# Side-chain swaps in a minibinder for a Ruminococcus GIY-YIG nuclease

The target was a GIY-YIG nuclease family protein from Ruminococcus sp.

Target sequence: MYYVYILRCSGDRLYTGITTDPARRLREHSGDCAGGAKFTRAYKPDSYEALWQTDTRSRAQSLEYRIKKLERSRKTALIADNSLMEEYFGAELSGAFTRLSVSDKEI

Starting binder: QVTEDDLMDLFHDILNLEDDISEAQFKELLAKLQEIVQMADNGADEAEIEKKFQELKAEVDRLDAEIDAAQ

In silico complex, binder last:
Amino acid sequence: MYYVYILRCSGDRLYTGITTDPARRLREHSGDCAGGAKFTRAYKPDSYEALWQTDTRSRAQSLEYRIKKLERSRKTALIADNSLMEEYFGAELSGAFTRLSVSDKEI
Amino acid sequence: QVTEDDLMDLFHDILNLEDDISEAQFKELLAKLQEIVQMADNGADEAEIEKKFQELKAEVDRLDAEIDAAQ
């Protein structure tokens, strides 16, 4: 399974990425393991704001690219209202994803 | 051994370069990554996949460092 995510970081910044293991990836971004990203070393991560699951790498890559290109206001709207997935990206791409809860118990 | 997360992280790093490099360079980096992805999907030799991944990752990291130094 592949997961596309939006991570909230310090200074109210948003980081978009893909992982096969959201819990490990958050630890990597936080500096708890080897890895992470240049962005999250500069802007410390707080929490996942959004998490989507799909079964193919190509779908995950397509969604990550599309979310990265969104203006911040559209990213925050998408976080709050998943129905915008279809409006922004079309039924075929959006239909390939399941939005997951990002509570601490589910990561 | 190159994992799915390694491939996806490199994809992300290439996307971050899009606005700072030429369209031709950007497409070339994505094509190199897709070649590695295809090798992995087809069960190519793991040592060859690792070599190509490390070569591409080094190229991407070098470009990123050059862009950061210019800013």
């Amino acid at each position: 399974m592949y997961y596309v995510y939006i991570l909230r970081c310090s200074g109210d910044r948003l980081y978009t990425g893909i992982t096969t293991d959201p819990a490990r990836r958050l630890r990597e971004h936080s500096g708890d393991c080897a890895g992470g990203a240049k962005f999250t070393r500069a802007y410390k991560p707080d929490s996942y704001e959004a998490l989507w699951q799909t079964d193919t790498r190509s779908r995950a890559q397509s969604l990550e690219y599309r979310i990265k290109k969104l203006e911040r206001s559209r990213k925050t709207a998408l976080i709050a209202d998943n129905s915008l997935m279809e409006e922004y990206f079309g039924a075929e791409l959006s239909g390939a994803f399941t939005r997951l809860s990002v509570s601490d118990k589910e990561i | 051994q190159v994992t799915e997360d390694d491939l996806m992280d490199l994809f992300h790093d290439i996307l971050n370069l899009e606005d700072d490099i030429s369209e031709a360079q950007f497409k070339e980096l994505l094509a190199k990554l897709q070649e590695i992805v295809q090798m992995a999907d087809n069960g190519a030799d793991e040592a060859e996949i690792e070599k190509k991944f490390q070569e591409l990752k080094a190229e991407v990291d070098r470009l990123d460092a050059e862009i950061d130094a210019a800013q």

Every structure and outcome here came from computational prediction, not from measurement at the bench.

## Glu18 to Asp, Val37 to Arg, Asp68 to Glu

The first candidate changed Glu18 to Asp, Val37 to Arg and Asp68 to Glu, and was predicted to impair binding severely. In the starting binder, Glu18 on helix 1 engaged target Tyr65 and Lys69, Val37 on helix 2 lay against target Arg57, and Asp68 on helix 3 paired with target Lys38. An arginine beside Arg57 may have been repelled, but no reliable pose emerged to show this. The starting design remained the incumbent.

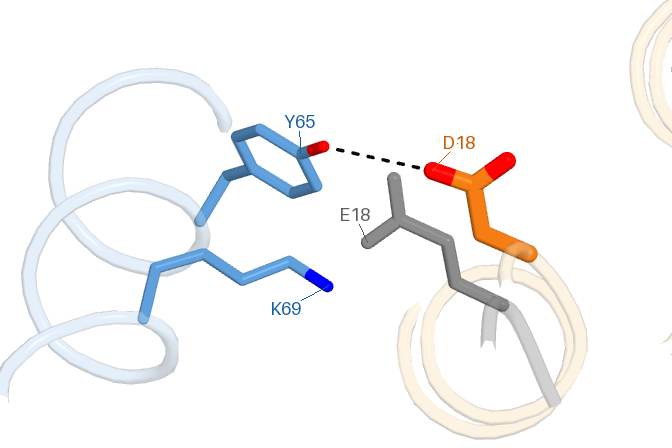
Glu18 to Asp beside target Tyr65 and Lys69, with the old side chain gray, the new one orange and target residues blue. Dashes in these pictures mark polar contacts in a single prediction; the description keeps to bonds found in a majority of the models.

## His12 to Lys, Leu15 to Tyr

With His12 swapped to Lys and Leu15 to Tyr, both on helix 1, the modelled interface deteriorated. His12 had hydrogen-bonded to target Tyr15, Glu64 and the Thr16 backbone, while Leu15 rested on target Glu64, Tyr65 and Lys68. The longer replacements may have fitted poorly, though the candidate could not be placed with confidence.

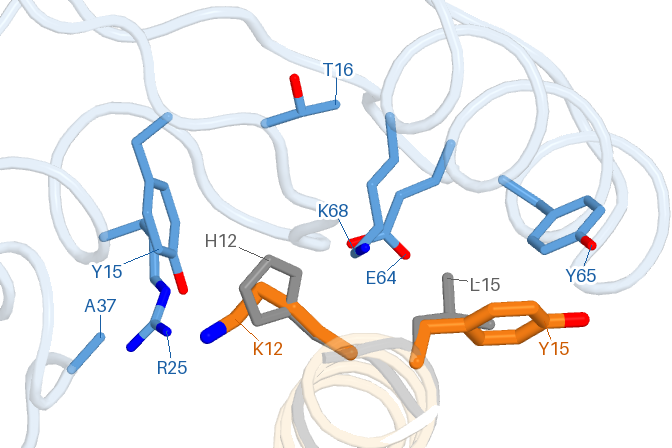
Leu15 to Tyr and His12 to Lys, overlaid on the earlier pose near target Tyr15, Thr16, Glu64, Tyr65 and Lys68.

## Glu18 to Phe, Asp41 to Phe

Changing both Glu18 and Asp41 to Phe was predicted to be harmful. These acids had formed salt bridges with target Lys69 and, from helix 2, target Arg57. Uncharged rings cannot do that, a plausible cost, although the pose was too uncertain to inspect.

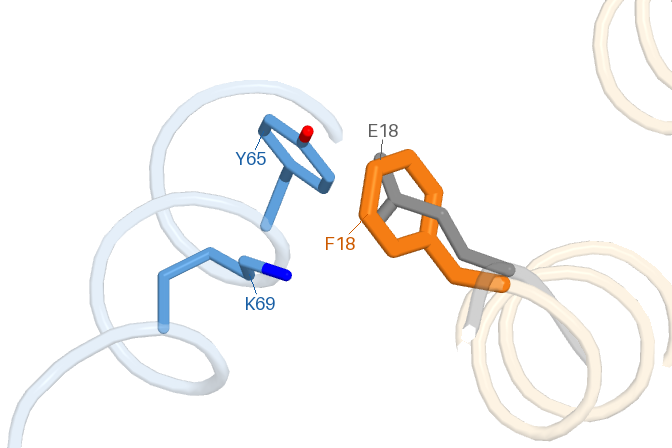
Glu18 to Phe, overlaid on the earlier pose beside target Tyr65 and Lys69.

## Glu4 to Lys, Asp5 to Asn, Phe11 to Trp

Three helix 1 swaps, Glu4 to Lys, Asp5 to Asn and Phe11 to Trp, left predicted binding about unchanged. The binder, however, docked differently. Glu4 had engaged target Tyr2 and Arg57, and Asp5 target Thr19, Thr20 and Arg24, whereas their replacements only grazed the surface. Position 11 moved from target Gln61 and Glu64 to His29 and Phe39. The tie therefore said little about tolerance in the original pose, and the incumbent stayed.

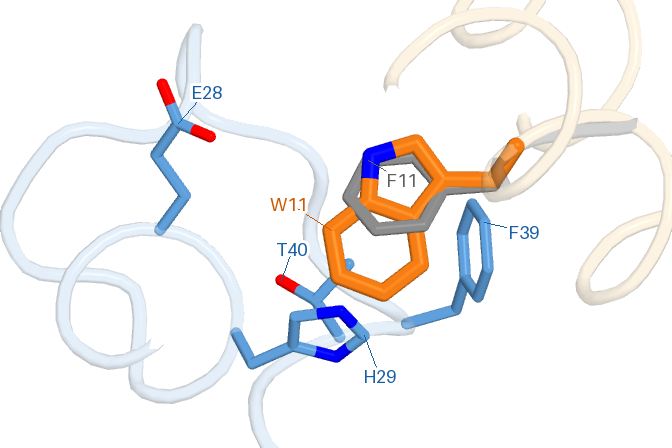
Phe11 to Trp near target His29 and Phe39, with the old binder overlaid on the new pose.

## Asp5 to His, Phe11 to Leu, Val37 to Glu

Together, Asp5 to His, Phe11 to Leu and Val37 to Glu were predicted to diminish binding sharply. They removed the acid that paired with target Arg24, shrank the side chain covering target Gln61 and Glu64, and replaced a nonpolar contact with target Arg57. Without a dependable pose, the loss could not be apportioned.

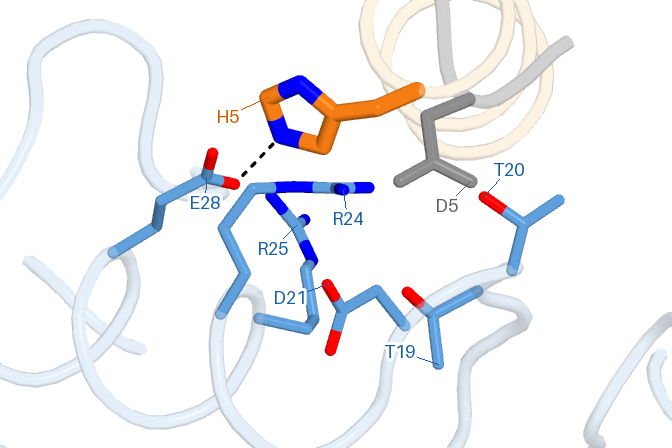
Asp5 to His among target Thr19, Thr20, Arg24 and Arg25.

## Asp5 to Thr, Leu15 to Phe

The candidate with Asp5 to Thr and Leu15 to Phe was predicted to be harmless, but no better. It also adopted another pose: Thr5 had no lasting partner, and Phe15 lay against target Arg25, Glu28 and His29, away from the leucine's former site. Neither swap was kept.

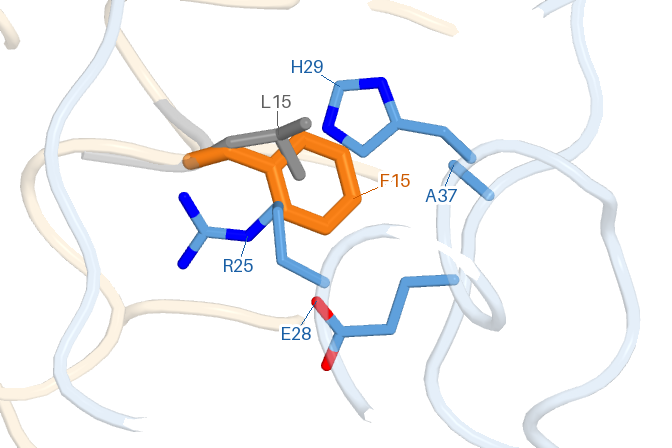
Leu15 to Phe near target Arg25, Glu28 and His29, with the old binder overlaid on the new pose.

## Leu15 to Gln, Val37 to Met, Asp68 to Leu

After Leu15 to Gln, Val37 to Met and Asp68 to Leu, the modelled interface held roughly level. Gln15 traded some packing for hydrogen bonds to target Glu64 and Lys68, and Met37 still touched target Arg57. Leu68 gave up the salt bridge to target Lys38, and the pose shifted, separating binder Asp19 from target Lys69. Gains and losses may have cancelled, and the starting design was retained.

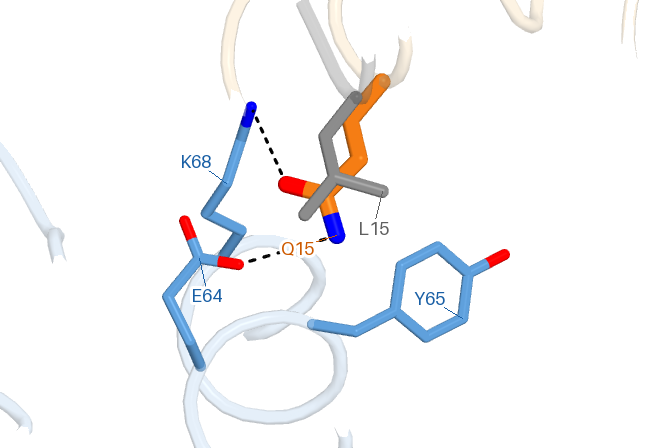
Leu15 to Gln beside target Glu64, Tyr65 and Lys68.

## Met8 to Phe, Leu29 to Ala

Swapping Met8 to Phe and Leu29 to Ala was predicted to boost binding greatly. On helix 1, Met8 had packed against target Ile18, Arg57 and Gln61. Phe8 kept Ile18 and Arg57 and reached target Tyr2, which binder Glu4 released. A broad, rigid ring plausibly suited this partly nonpolar patch better than a flexible chain. Position 29, on helix 2, made no steady contact before or after, but an indirect contribution could not be excluded. This candidate became the incumbent.

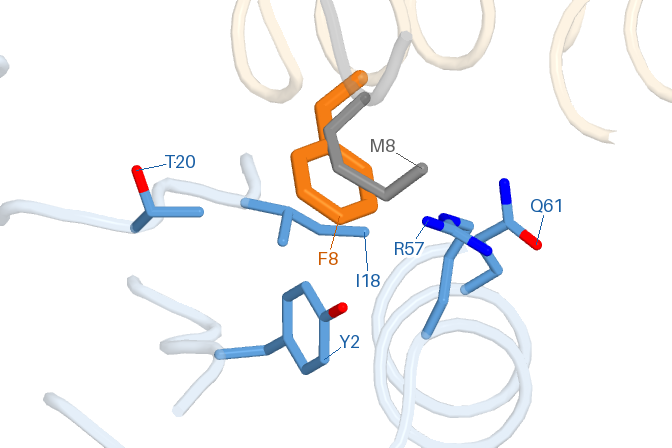
Met8 to Phe among target Tyr2, Ile18, Arg57 and Gln61.

## Asp5 to Glu, Phe11 to Trp

The modelled interface deteriorated badly with Asp5 to Glu and Phe11 to Trp. Glu5 preserved the links to target Thr19, Thr20 and Arg24. Trp11 stayed on target Gln61 but hydrogen-bonded to Glu64 instead of packing on it, and binder Leu15 also lost its packing there. These modest changes did not explain so large a drop.

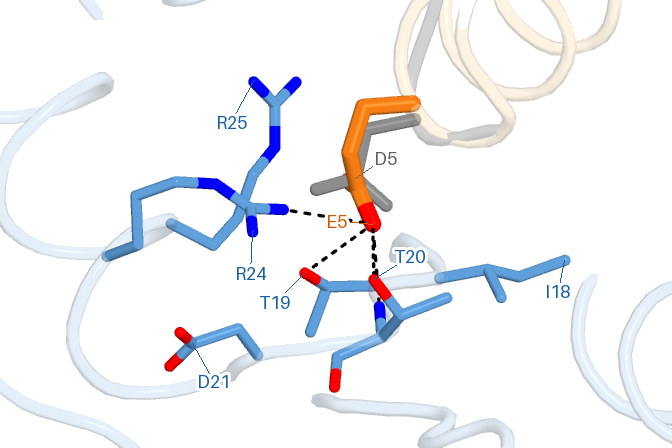
Asp5 to Glu beside target Thr19, Thr20 and Arg24.

## Leu7 to Gln, His12 to Ser, Asn16 to Asp

Leu7 to Gln, His12 to Ser and Asn16 to Asp, all on helix 1, were together predicted to improve binding. Ser12 gave up the histidine's packing and its bond to the target Thr16 backbone, but hydrogen-bonded to target Tyr15, Glu64 and Lys68. Asp16 turned a hydrogen bond with Lys68 into a salt bridge, while Gln7 merely brushed target Arg57. A compact hydroxyl and a complementary charge probably suited this polar cluster, though neither was tested alone. All three swaps entered the new incumbent.

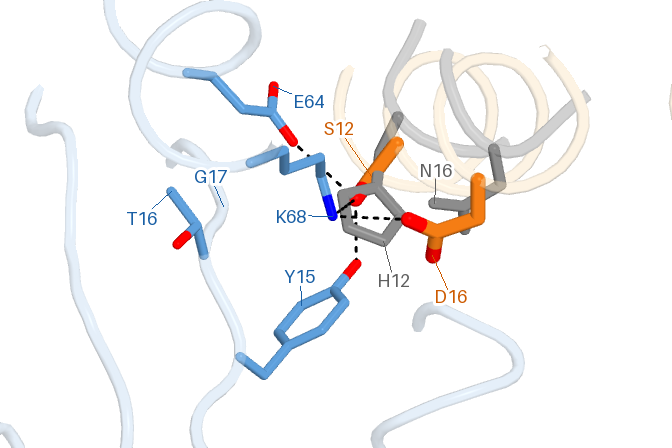
His12 to Ser and Asn16 to Asp near target Tyr15, Glu64 and Lys68.

## Phe8 to Leu, Asp13 to Thr, Glu18 to Arg

A candidate combining Phe8 to Leu, Asp13 to Thr and Glu18 to Arg was predicted to be very harmful. Leu8 still reached target Tyr2, Ile18 and Arg57, but Thr13 lost the aspartate's hold on target Ala37 and the Lys38 backbone. Arg18 put a positive charge beside target Lys69, where a salt bridge had been. Repulsion was a likely contributor, though not an isolated one.

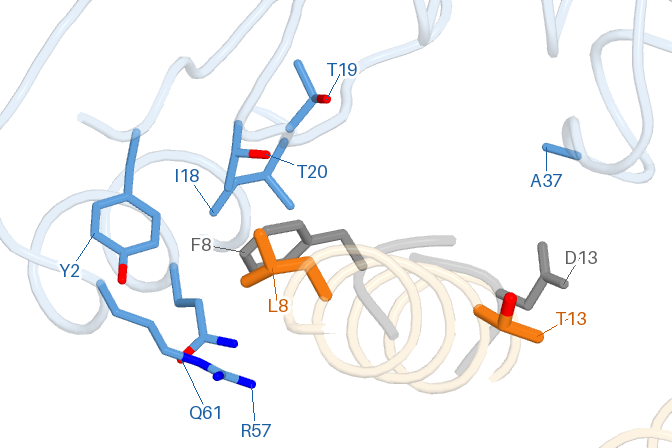
Phe8 to Leu and Asp13 to Thr near target Tyr2, Ile18, Ala37 and Arg57.

## Asp5 to Gln, Glu18 to Lys

Predicted binding diminished when Asp5 became Gln and Glu18 became Lys. Gln5 hydrogen-bonded to target Thr19, Arg24 and the Ile18 backbone, but lacked the charge for a salt bridge. Lys18 kept only the packing on target Tyr65. Losing an ion pair near each end of helix 1 probably outweighed the new contacts.

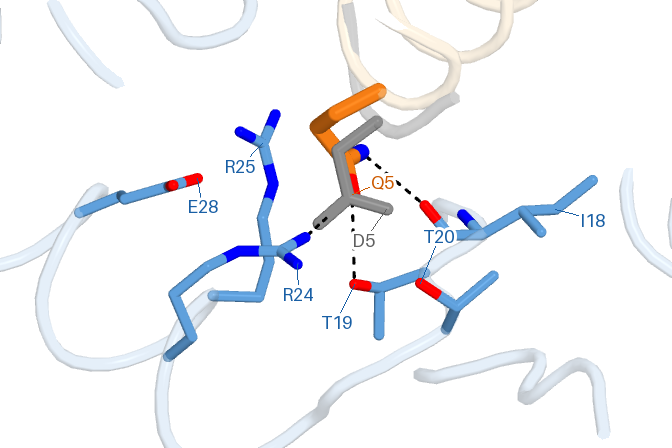
Asp5 to Gln among target Ile18, Thr19, Arg24 and Arg25.

## Leu15 to Phe, Asp68 to Met

Leu15 to Phe with Asp68 to Met was predicted to impair binding heavily. Phe15 touched the same target residues as the leucine, yet binder Phe11, Asp13 and Val37 each lost packing, suggesting that the ring disturbed the fit in this pose. Met68 dropped the salt bridge to target Lys38, but an earlier candidate had lost that without an overall penalty.

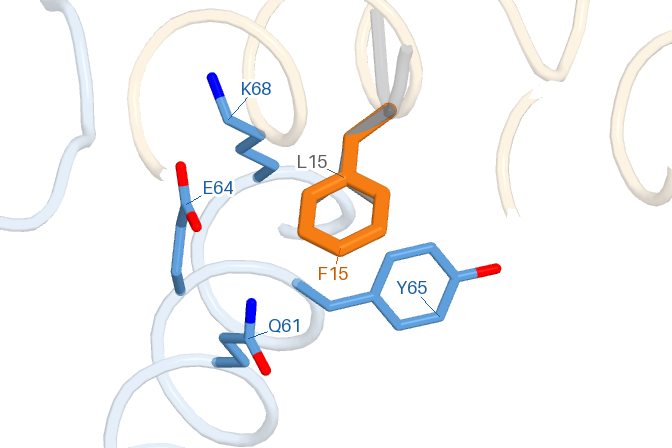
Leu15 to Phe against target Glu64, Tyr65 and Lys68.

## Glu4 to Asp, Phe11 to Trp, Ser12 to Ala

With Glu4 to Asp, Phe11 to Trp and Ser12 to Ala, the modelled interface deteriorated steeply. The shorter Asp4 kept the salt bridge to target Arg57 but lost the hydrogen bond to Tyr2. Trp11 again exchanged packing on target Glu64 for a hydrogen bond. Ala12, lacking a hydroxyl, could not bond to target Tyr15, Glu64 or Lys68, which likely added to the damage.

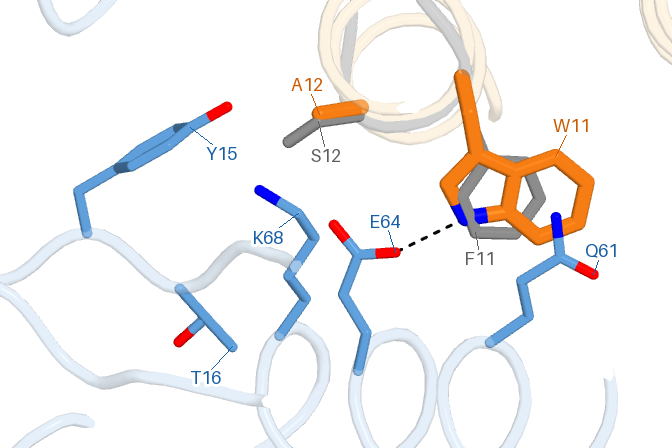
Ser12 to Ala and Phe11 to Trp near target Tyr15, Gln61, Glu64 and Lys68.

## Asp19 to Glu, Asp68 to Asn

Asp19 to Glu and Asp68 to Asn were predicted to be harmless overall. From the loop after helix 1, Glu19 still paired with target Lys69. Asn68 let go of target Lys38, suggesting that this salt bridge was dispensable, perhaps because binder Asp64 also paired with that lysine. The incumbent was unchanged.

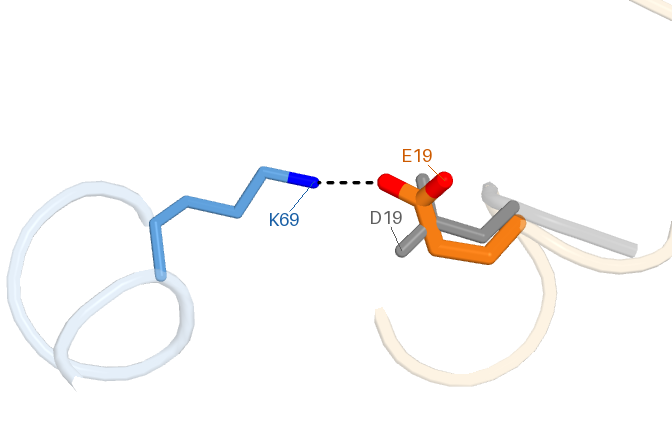
Asp19 to Glu beside target Lys69.

## Glu4 to Met, Asp13 to Ser

Changing Glu4 to Met and Asp13 to Ser made little difference to predicted binding. Met4 packed on target Tyr2 and Thr20 but forfeited the salt bridge to Arg57, and Ser13 hardly reached the target. New hydrogen bonds, from binder Asp16 to target Tyr15 and binder Asp64 to the target Lys38 backbone, may have compensated. The swaps were not carried forward.

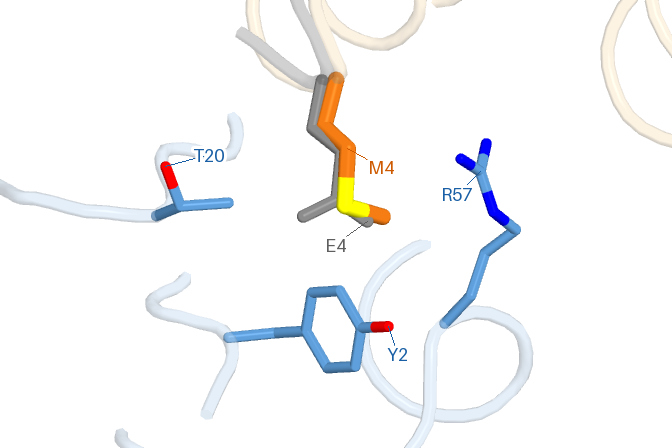
Glu4 to Met among target Tyr2, Thr20 and Arg57.

## Asp5 to Glu, Glu18 to Asp

The charge-preserving pair Asp5 to Glu and Glu18 to Asp was predicted to diminish binding. Glu5 kept its partners and added a salt bridge to target Arg25. Asp18 still bonded to target Tyr65 and Lys69 but no longer packed on the tyrosine, and binder Glu4, Asp9 and Asp13 each lost a contact. Side-chain length appeared to matter as well as charge, and the incumbent stood.

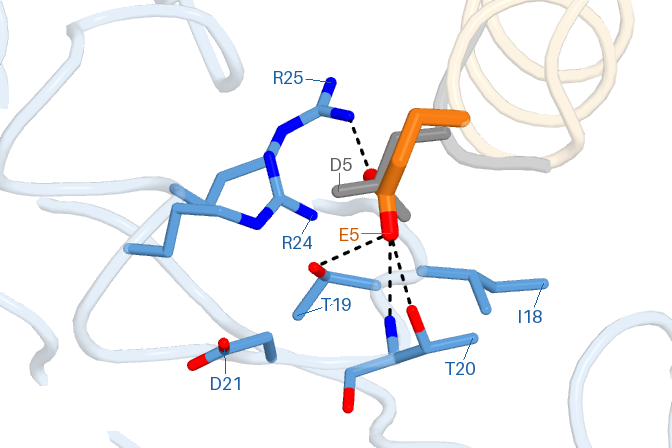
Asp5 to Glu near target Thr19, Thr20, Arg24 and Arg25.

## The resulting design

The best design carried Leu7 to Gln, Met8 to Phe, His12 to Ser, Asn16 to Asp and Leu29 to Ala. It was predicted to bind far better than the starting binder, with a confidently modelled interface.

Final binder: QVTEDDQFDLFSDILDLEDDISEAQFKEALAKLQEIVQMADNGADEAEIEKKFQELKAEVDRLDAEIDAAQ

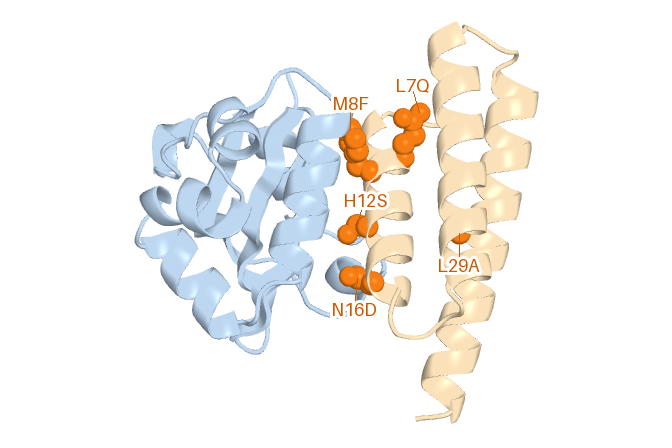
The whole final complex, with the target pale blue, the binder pale orange and side chains that differ from the start as orange spheres.

## What this target wants from a binder

The predictions favored an interface carried by helix 1, although every candidate combined swaps, so individual preferences remained inferences. Its nonpolar core was Phe8 against target Tyr2, Ile18 and Arg57, Phe11 against target Gln61 and Glu64, and Leu15 against target Glu64, Tyr65 and Lys68. Between them, a small hydrogen-bonding Ser12 suited target Tyr15, Glu64 and Lys68.

Around this core, the predictions favored acids facing the target's basic residues: Asp5 at Arg24, Asp16 at Lys68, and Glu18 and an acid at position 19 at Lys69. Binder Asp9 also paired with target Arg25, but was never varied. Positions 4, 13 and 68 looked more forgiving, each losing its charge in a candidate that held level.

The changes to avoid were those that recurred in poorer predictions: replacing Glu18, especially by reversing its charge, lengthening Asp5, and putting bulkier rings at positions 11 or 15, which tied only when the binder docked differently.